Researcher: Which surface does this nanobody cover on its target, a bacterial CGGC domain-containing protein?

Target: MKIAILVNESTMDRCTGKGCFNAFYQQIDAFKSYSPEVELLGFTHVGGDLEHKIEKMINNGVDVVHLSSCLRAKYPEYQHLAHRLAEHFKVVGYTHGSEKGKSRDSISLDKKQRKVI

Starting nanobody: DVQLVESGGGLVQPGGSLRLSCAYSGSVSNIYRMDWYRQAPGKERELVAGILKGFSRYADSTNYADSVKGRFTISRDSAKNTVYLQMNSLKPEDTAVYYCNAQSYKGNRAYAYWGQGTQVTVSS

Modelled complex:
């Protein structure tokens, strides 16, 4: 199982992502159901050239994209982003803490199926 | 609910061009993808071109079936709530009913909406 984590842009300005990494390495919260062989292939923010980052994640064989708990809390287009990513990946809409957020619940999407492209 | 109306179909000679339009209305703010499908007589409906709606500072993302790459272009005009399919270098094999499709979201759920279709006939 190969995963990546996307965070809010401001997270990359101010912190090291410790909450997300702790949850991943401890296999808790959003990561509790993964086997020990799970690979974290990416940790980046949603800014810059997102379409290029998506292409890289596809080419690297990412199966699941986690949207950080900070994205759920702060990113205005959180649901749109999740549905965009679900065209290529399974999406889990949090990382650390509870599946139920303070402002909104985490989104959870299976990879969408498109039959002819 | 989202309503879709296609237009611009017709009869055209091989090598010709047509532009299809799909006007969308209703609850449009949560549309994240719009697609053109086609269905030829006796065949299954197939995806022709898709556009993933950009958001914030991100551009739209487009994709195409191999059979139409380089000939067809999908585009969106958000001010007019319209998606276009520019079809150039048309071939008899492109003869079909073309359908507009929109996908919208509410939380974890996505909902699909279909237009009525517009006939495209490529014939001498």
């Amino acid at each position: 199982m190969k995963i990546a984590i996307l965070v809010n842009e401001s997270t990359m300005d101010r912190c090291t992502g410790k909450g997300c990494f702790n949850a991943f390495y401890q296999q808790i919260d959003a990561f509790k159901s993964y086997s020990p062989e799970v690979e974290l292939l990416g940790f980046t923010h949603v800014g810059g050239d997102l379409e290029h980052k998506i292409e890289k994640m596809i080419n690297n064989g990412v199966d699941v994209v986690h949207l950080s708990s900070c994205l759920r809390a702060k990113y205005p287009e959180y649901q749109h982003l999740a549905h965009r990513l679900a065209e290529h990946f399974k999406v889990v809409g949090y990382t650390h803490g509870s599946e139920k957020g303070k402002s909104r619940d985490s989104i959870s999407l299976d990879k969408k199926q498109r039959k002819v492209i | 609910d989202v309503q879709l109306v296609e237009s611009g179909g017709g009869l055209v000679q091989p090598g010709g061009s047509l532009r299809l339009s799909c006007a969308y209305s209703g609850s449009v703010s949560n549309i994240y993808r719009m697609d053109w499908y086609r269905q030829a007589p006796g065949k299954e409906r197939e995806l022709v071109a898709g556009i993933l709606k950009g958001f914030s500072r991100y551009a739209d993302s487009t994709n195409y079936a191999d059979s139409v790459k380089g000939r067809f272009t999908i585009s969106r005009d958000s001010a007019k709530n319209t998606v276009y399919l520019q079809m150039n270098s048309l071939k008899p094999e492109d003869t079909a009913v073309y359908y507009c499709n929109a996908q919208s979201y509410k939380g974890n759920r996505a909902y699909a909406y279909w237009g009525q279709g517009t006939q495209v006939t490529v014939s001498s």

Modeller: It covers the target helix carrying H80, H83, R84 and E87, a neighbouring patch around L50, and the C-terminal stretch. Numbering runs sequentially along each chain, not by an antibody scheme. All structures and effects on binding here are computed, not measured.

Researcher: Every mutation is in the binder, and each step is compared with the running best. What does Y32F in CDR1 do?

Modeller: The design ranks far lower, with no reliable placement on the target. Y32 lies against target H80, H83 and K112 and hydrogen-bonds to K112. Phenylalanine lacks only the hydroxyl, so a polar group on this ring probably matters.

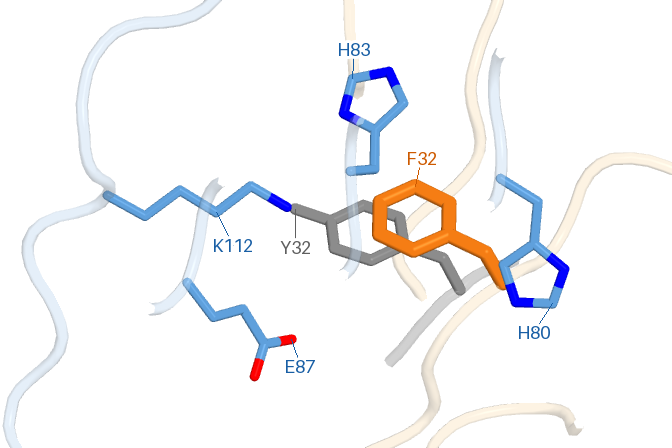
Y32F near target H80, H83, E87 and K112, with the old side chain gray, the new one orange and target residues blue. Each close-up shows one of several predicted models, with close polar atoms joined by dashes; only those that persist from model to model count as bonds in the text.

Researcher: And L52R in CDR2 with Y105R in CDR3?

Modeller: Predicted affinity falls sharply, and the complex becomes uncertain. L52 rests on target R84 and E87, and Y105 on Q79, H80 and H83. Positive charges may fit poorly beside that arginine and those histidines, though either mutation could be responsible.

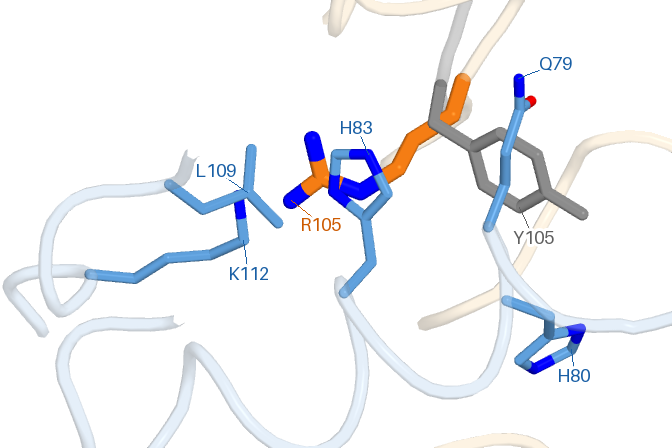
Y105R, overlaid on the earlier pose, near target Q79, H80 and H83.

Researcher: What about F55L in CDR2?

Modeller: It is predicted to bind more tightly and becomes the running best. Leucine keeps the ring's contacts with target Y75, E77, H80 and L81, giving up R84, while binder G107 gains a backbone hydrogen bond to Q79. The smaller hydrophobic side chain may let the loops settle better.

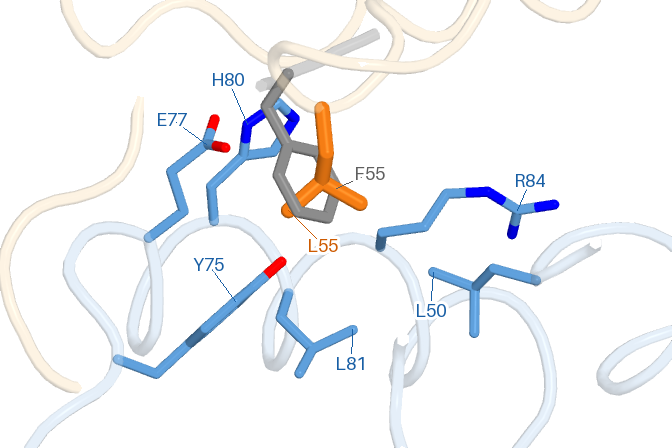
F55L among target Y75, E77, H80, L81 and R84.

Researcher: Suppose we combine L52V, G54K, R57Q and G107P.

Modeller: That ranks much lower, and no binding mode is trustworthy. Glutamine cannot keep R57's salt bridge to target E9, and proline could disturb G107's backbone hydrogen bonds to Q79 and H83. Valine also shortens L52, and lysine adds bulk near target H80. The blame cannot be divided.

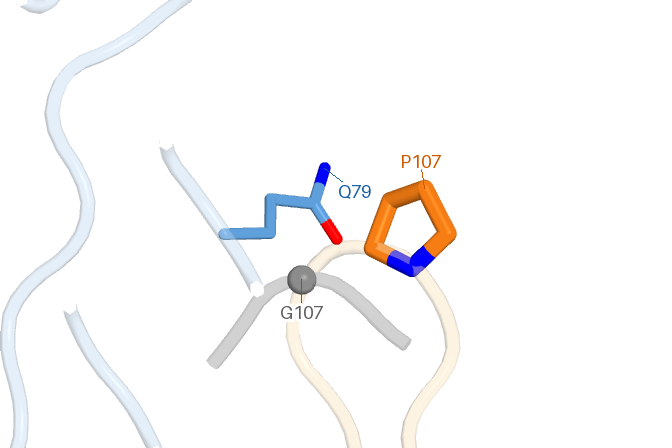
G107P, superimposed on the earlier pose, beside target Q79.

Researcher: How does R57K fare with Q103D in CDR3?

Modeller: The ranking is essentially unchanged, so neither is kept. Lysine preserves the salt bridge to target E9, suggesting that either positive side chain serves. Position 103 has no stable contact before or after, although framework Y37 now meets target K115.

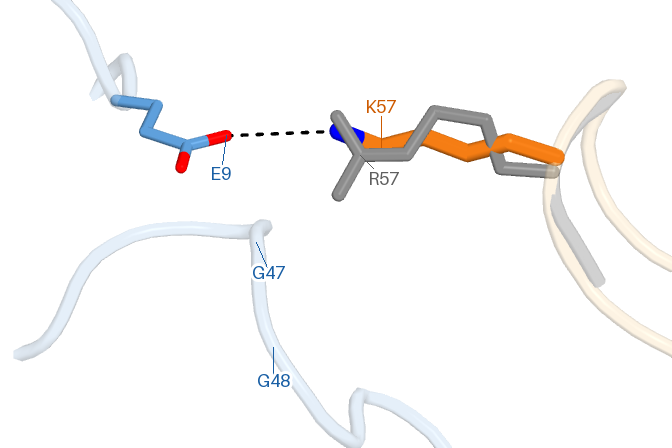
R57K with target E9, G47 and G48.

Researcher: What comes of Y32W, Y58L, A110T and A112S?

Modeller: Predicted affinity rises, and all four are carried forward. W32 still lies against target H83 and K112, but its ring NH bonds to E87, replacing tyrosine's bond to K112. In CDR2, L58 trades hydrogen bonds to the backbone of target V46 and G48 for broader packing, adding E51, I54 and R84 to L50. In CDR3, position 110 still only grazes the target and 112 stays clear. W32 and L58 are plausible contributors, but neither is isolated.

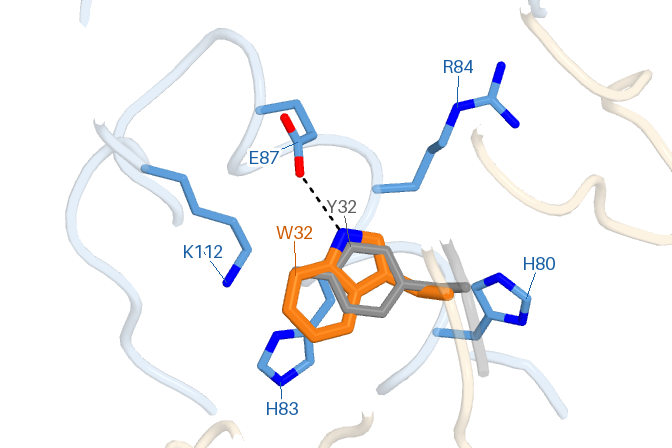
Y32W beside target H80, H83, R84, E87 and K112.

Researcher: And S56T in CDR2 together with Q103D?

Modeller: This ranks higher and is the new running best. Threonine retains serine's backbone and side-chain hydrogen bonds to target E77. D103 now forms a salt bridge with K115, which also engages binder D35 and N101, while framework R45 reaches I117. Target R114 leaves D35 and its like-charged neighbour, binder R33. Better charge pairing may explain the gain, but Q103D made no such bridge earlier, so context appears to matter.

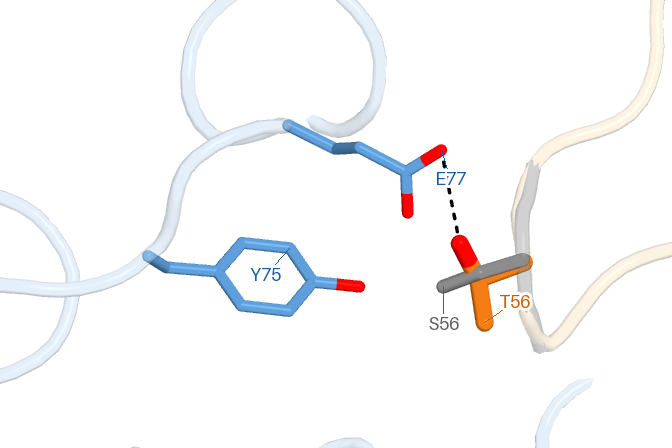
S56T next to target Y75 and E77.

Researcher: What happens with M34L in CDR1 and N108D in CDR3?

Modeller: Predicted affinity holds about level, and the running best stays. Position 34 has no lasting target contact either way. Aspartate, similar in shape to asparagine, still touches target I107 and bonds to the backbone of S108, though it packs less against that serine.

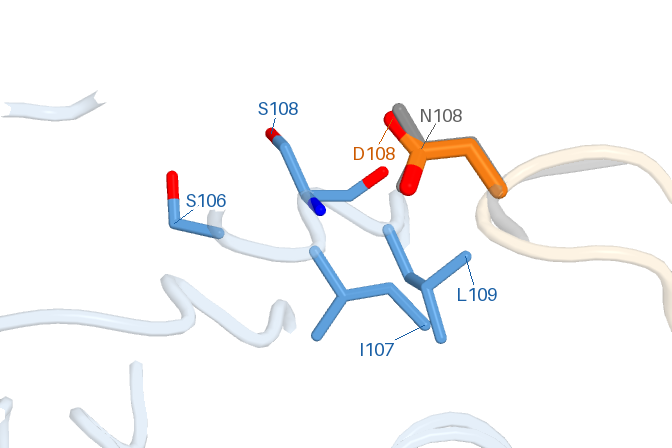
N108D alongside target S106, I107, S108 and L109.

Researcher: What about Y105D, K106L, N108Y and S112R, all in CDR3?

Modeller: The variant is predicted to bind far more weakly. Aspartate at 105 hydrogen-bonds to target H83 but loses the ring's contacts with Q79 and H80. Y108 abandons I107 and S108 for the target's own D105. Positions 106 and 112 make little contact. Binder W32 also loses its bond to E87, and D35 its bridge to K115, so the disruption seems to spread beyond the loop.

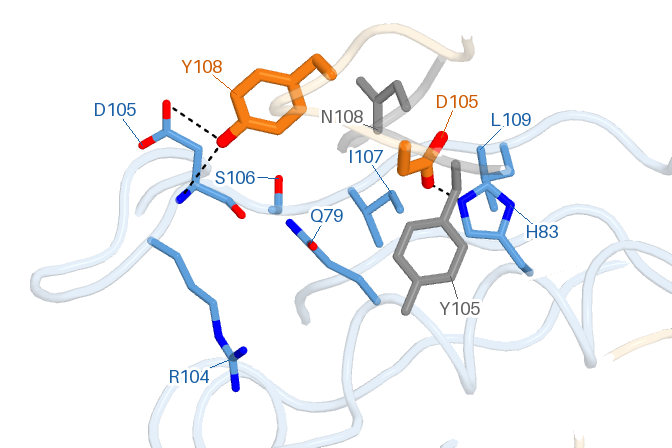
N108Y and Y105D with target Q79, H83, D105 and I107.

Researcher: And G54R, R57Y, L58I and D103R?

Modeller: The ranking drops steeply, with no dependable arrangement of the complex. R57Y removes the charge that pairs with target E9, and D103R reverses the one facing K115. G54R adds positive charge near R84, while isoleucine reshapes the side chain against L50 and I54. Any of these could contribute.

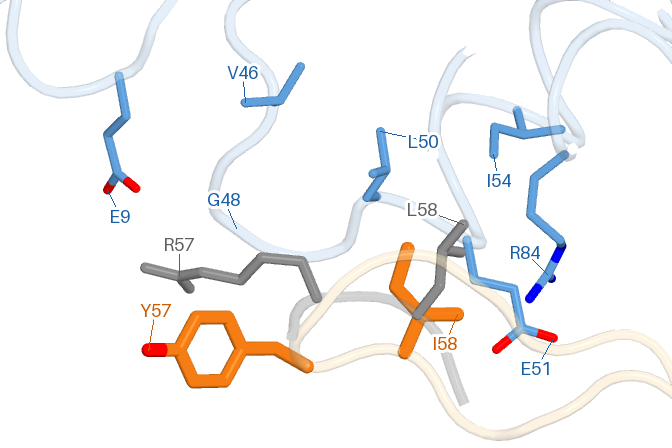
R57Y and L58I, laid over the earlier pose, near target E9, L50, E51 and I54.

Researcher: How about T56K with S112E?

Modeller: Predicted affinity falls a long way, and the binder's placement is doubtful. Both look like favorable charge matches, since T56 bonds to target E77 and S112 just brushes K115. Perhaps lysine is too long to replace a short hydroxyl-bearing side chain, but the cause is unresolved.

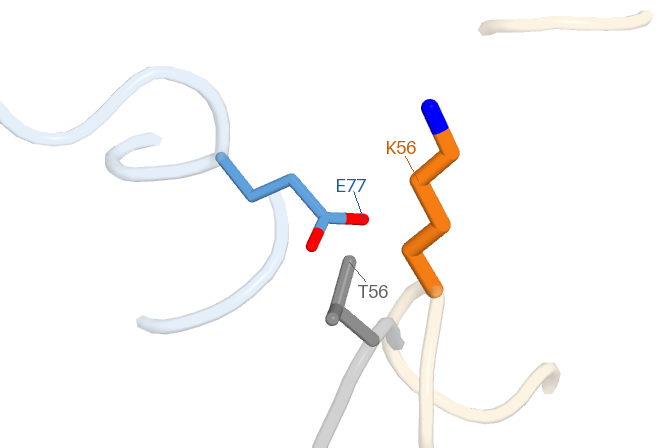
T56K beside target E77.

Researcher: What does N108D do alone?

Modeller: It ranks about the same and is not adopted. Aspartate keeps the contact with target I107 but loses those with S108, including the hydrogen bond, so that bond appears dispensable.

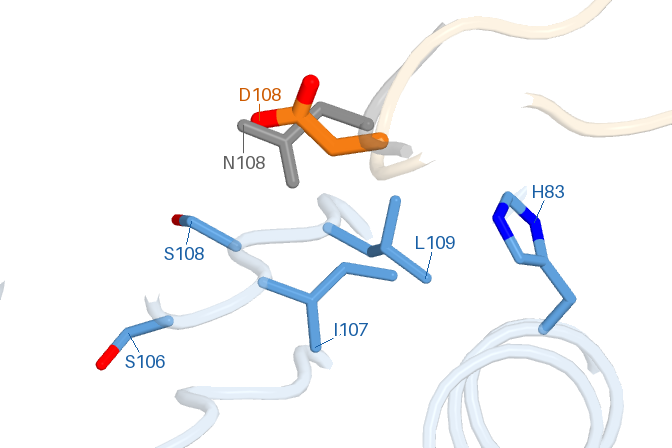
N108D near target H83, I107 and S108.

Researcher: And L52I, T56E, N108R and T110G together?

Modeller: Much weaker binding is predicted, without a convincing docked structure. Glutamate at 56 would face target E77, making repulsion one suspect. The others alter the packing against R84 and E87, put a long cation by I107, and may loosen CDR3.

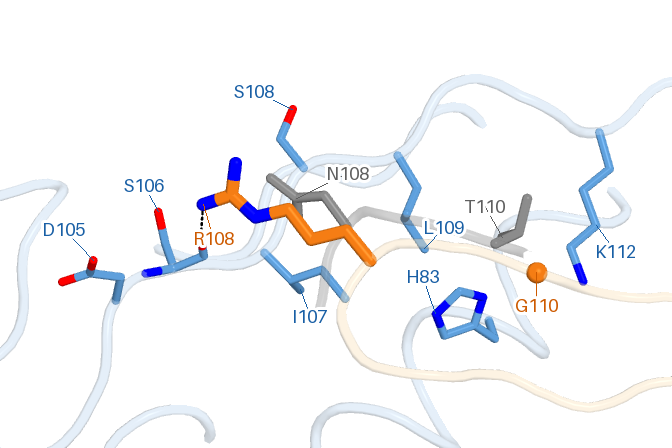
N108R and T110G with target H83, I107, S108 and K112.

Researcher: What is the effect of Y105F?

Modeller: Predicted affinity hardly moves, so tyrosine stays. Phenylalanine covers the same target residues, Q79, H80 and H83, suggesting that the ring does the work and the hydroxyl is optional here.

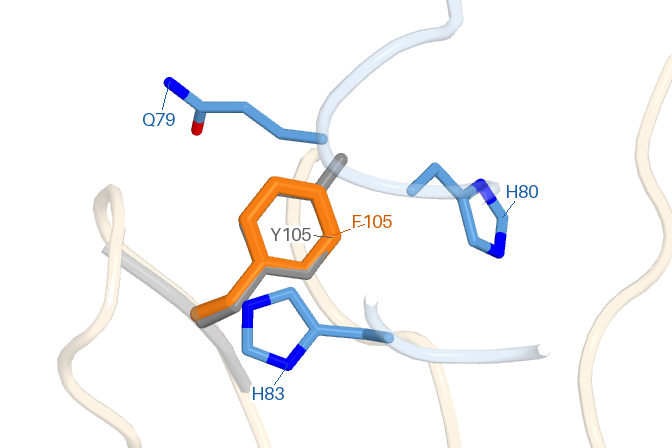
Y105F against target Q79, H80 and H83.

Researcher: What if W32Y, T56S and L58Y restore starting residues, alongside T110E?

Modeller: That ranks far below the running best. Y32 bonds to target K112 instead of E87, and S56 still holds E77. Y58 regains its bonds to the V46 and G48 backbone but loses E51, I54 and R84. Binder R57 also leaves G47 and L50, and K53 loses its backbone bond to R84. E110's new salt bridge to K112 apparently cannot compensate, and may itself be unhelpful.

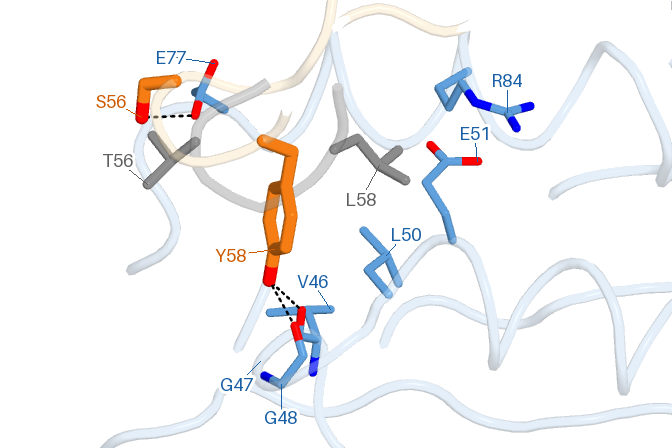
L58Y and T56S with target V46, G48, L50 and E77.

Researcher: Which design is best overall?

Modeller: The one carrying Y32W, F55L, S56T, Y58L, Q103D, A110T and A112S. It is predicted to bind far more tightly than the start, and its modelled interface is confident.

Final nanobody: DVQLVESGGGLVQPGGSLRLSCAYSGSVSNIWRMDWYRQAPGKERELVAGILKGLTRLADSTNYADSVKGRFTISRDSAKNTVYLQMNSLKPEDTAVYYCNADSYKGNRTYSYWGQGTQVTVSS

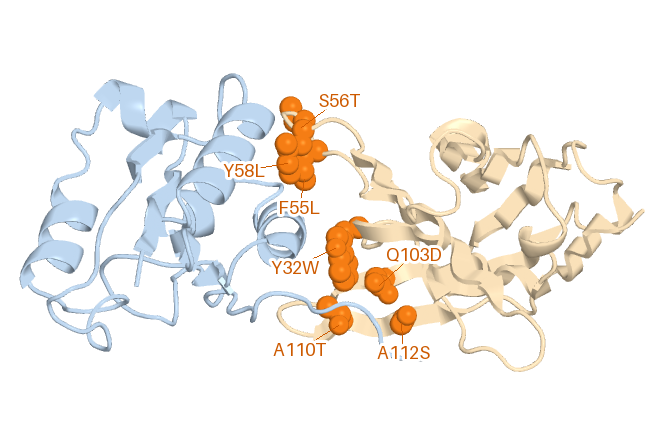
The whole final complex, with the target pale blue, the binder pale orange and side chains that differ from the start as orange spheres.

Researcher: So what does this target want from a binder?

Modeller: Along the target's H80 helix, the predictions favor a hydrogen-bonding aromatic at binder position 32, an aromatic ring at 105, and leucines at 52 and 55. They also favor leucine at 58 against target L50 and I54, and a small hydroxyl-bearing residue at 56 for E77. Charges pair up around this core: binder R33 with E87, arginine or lysine at 57 with E9, and D35 and D103 with K115.

They argue against phenylalanine at 32. Less certainly, since these mutations came in groups, they disfavor charge at 52, 54, 56 or 105, proline at 107, bulk at 108, and breaking the salt bridges to target E9 and K115.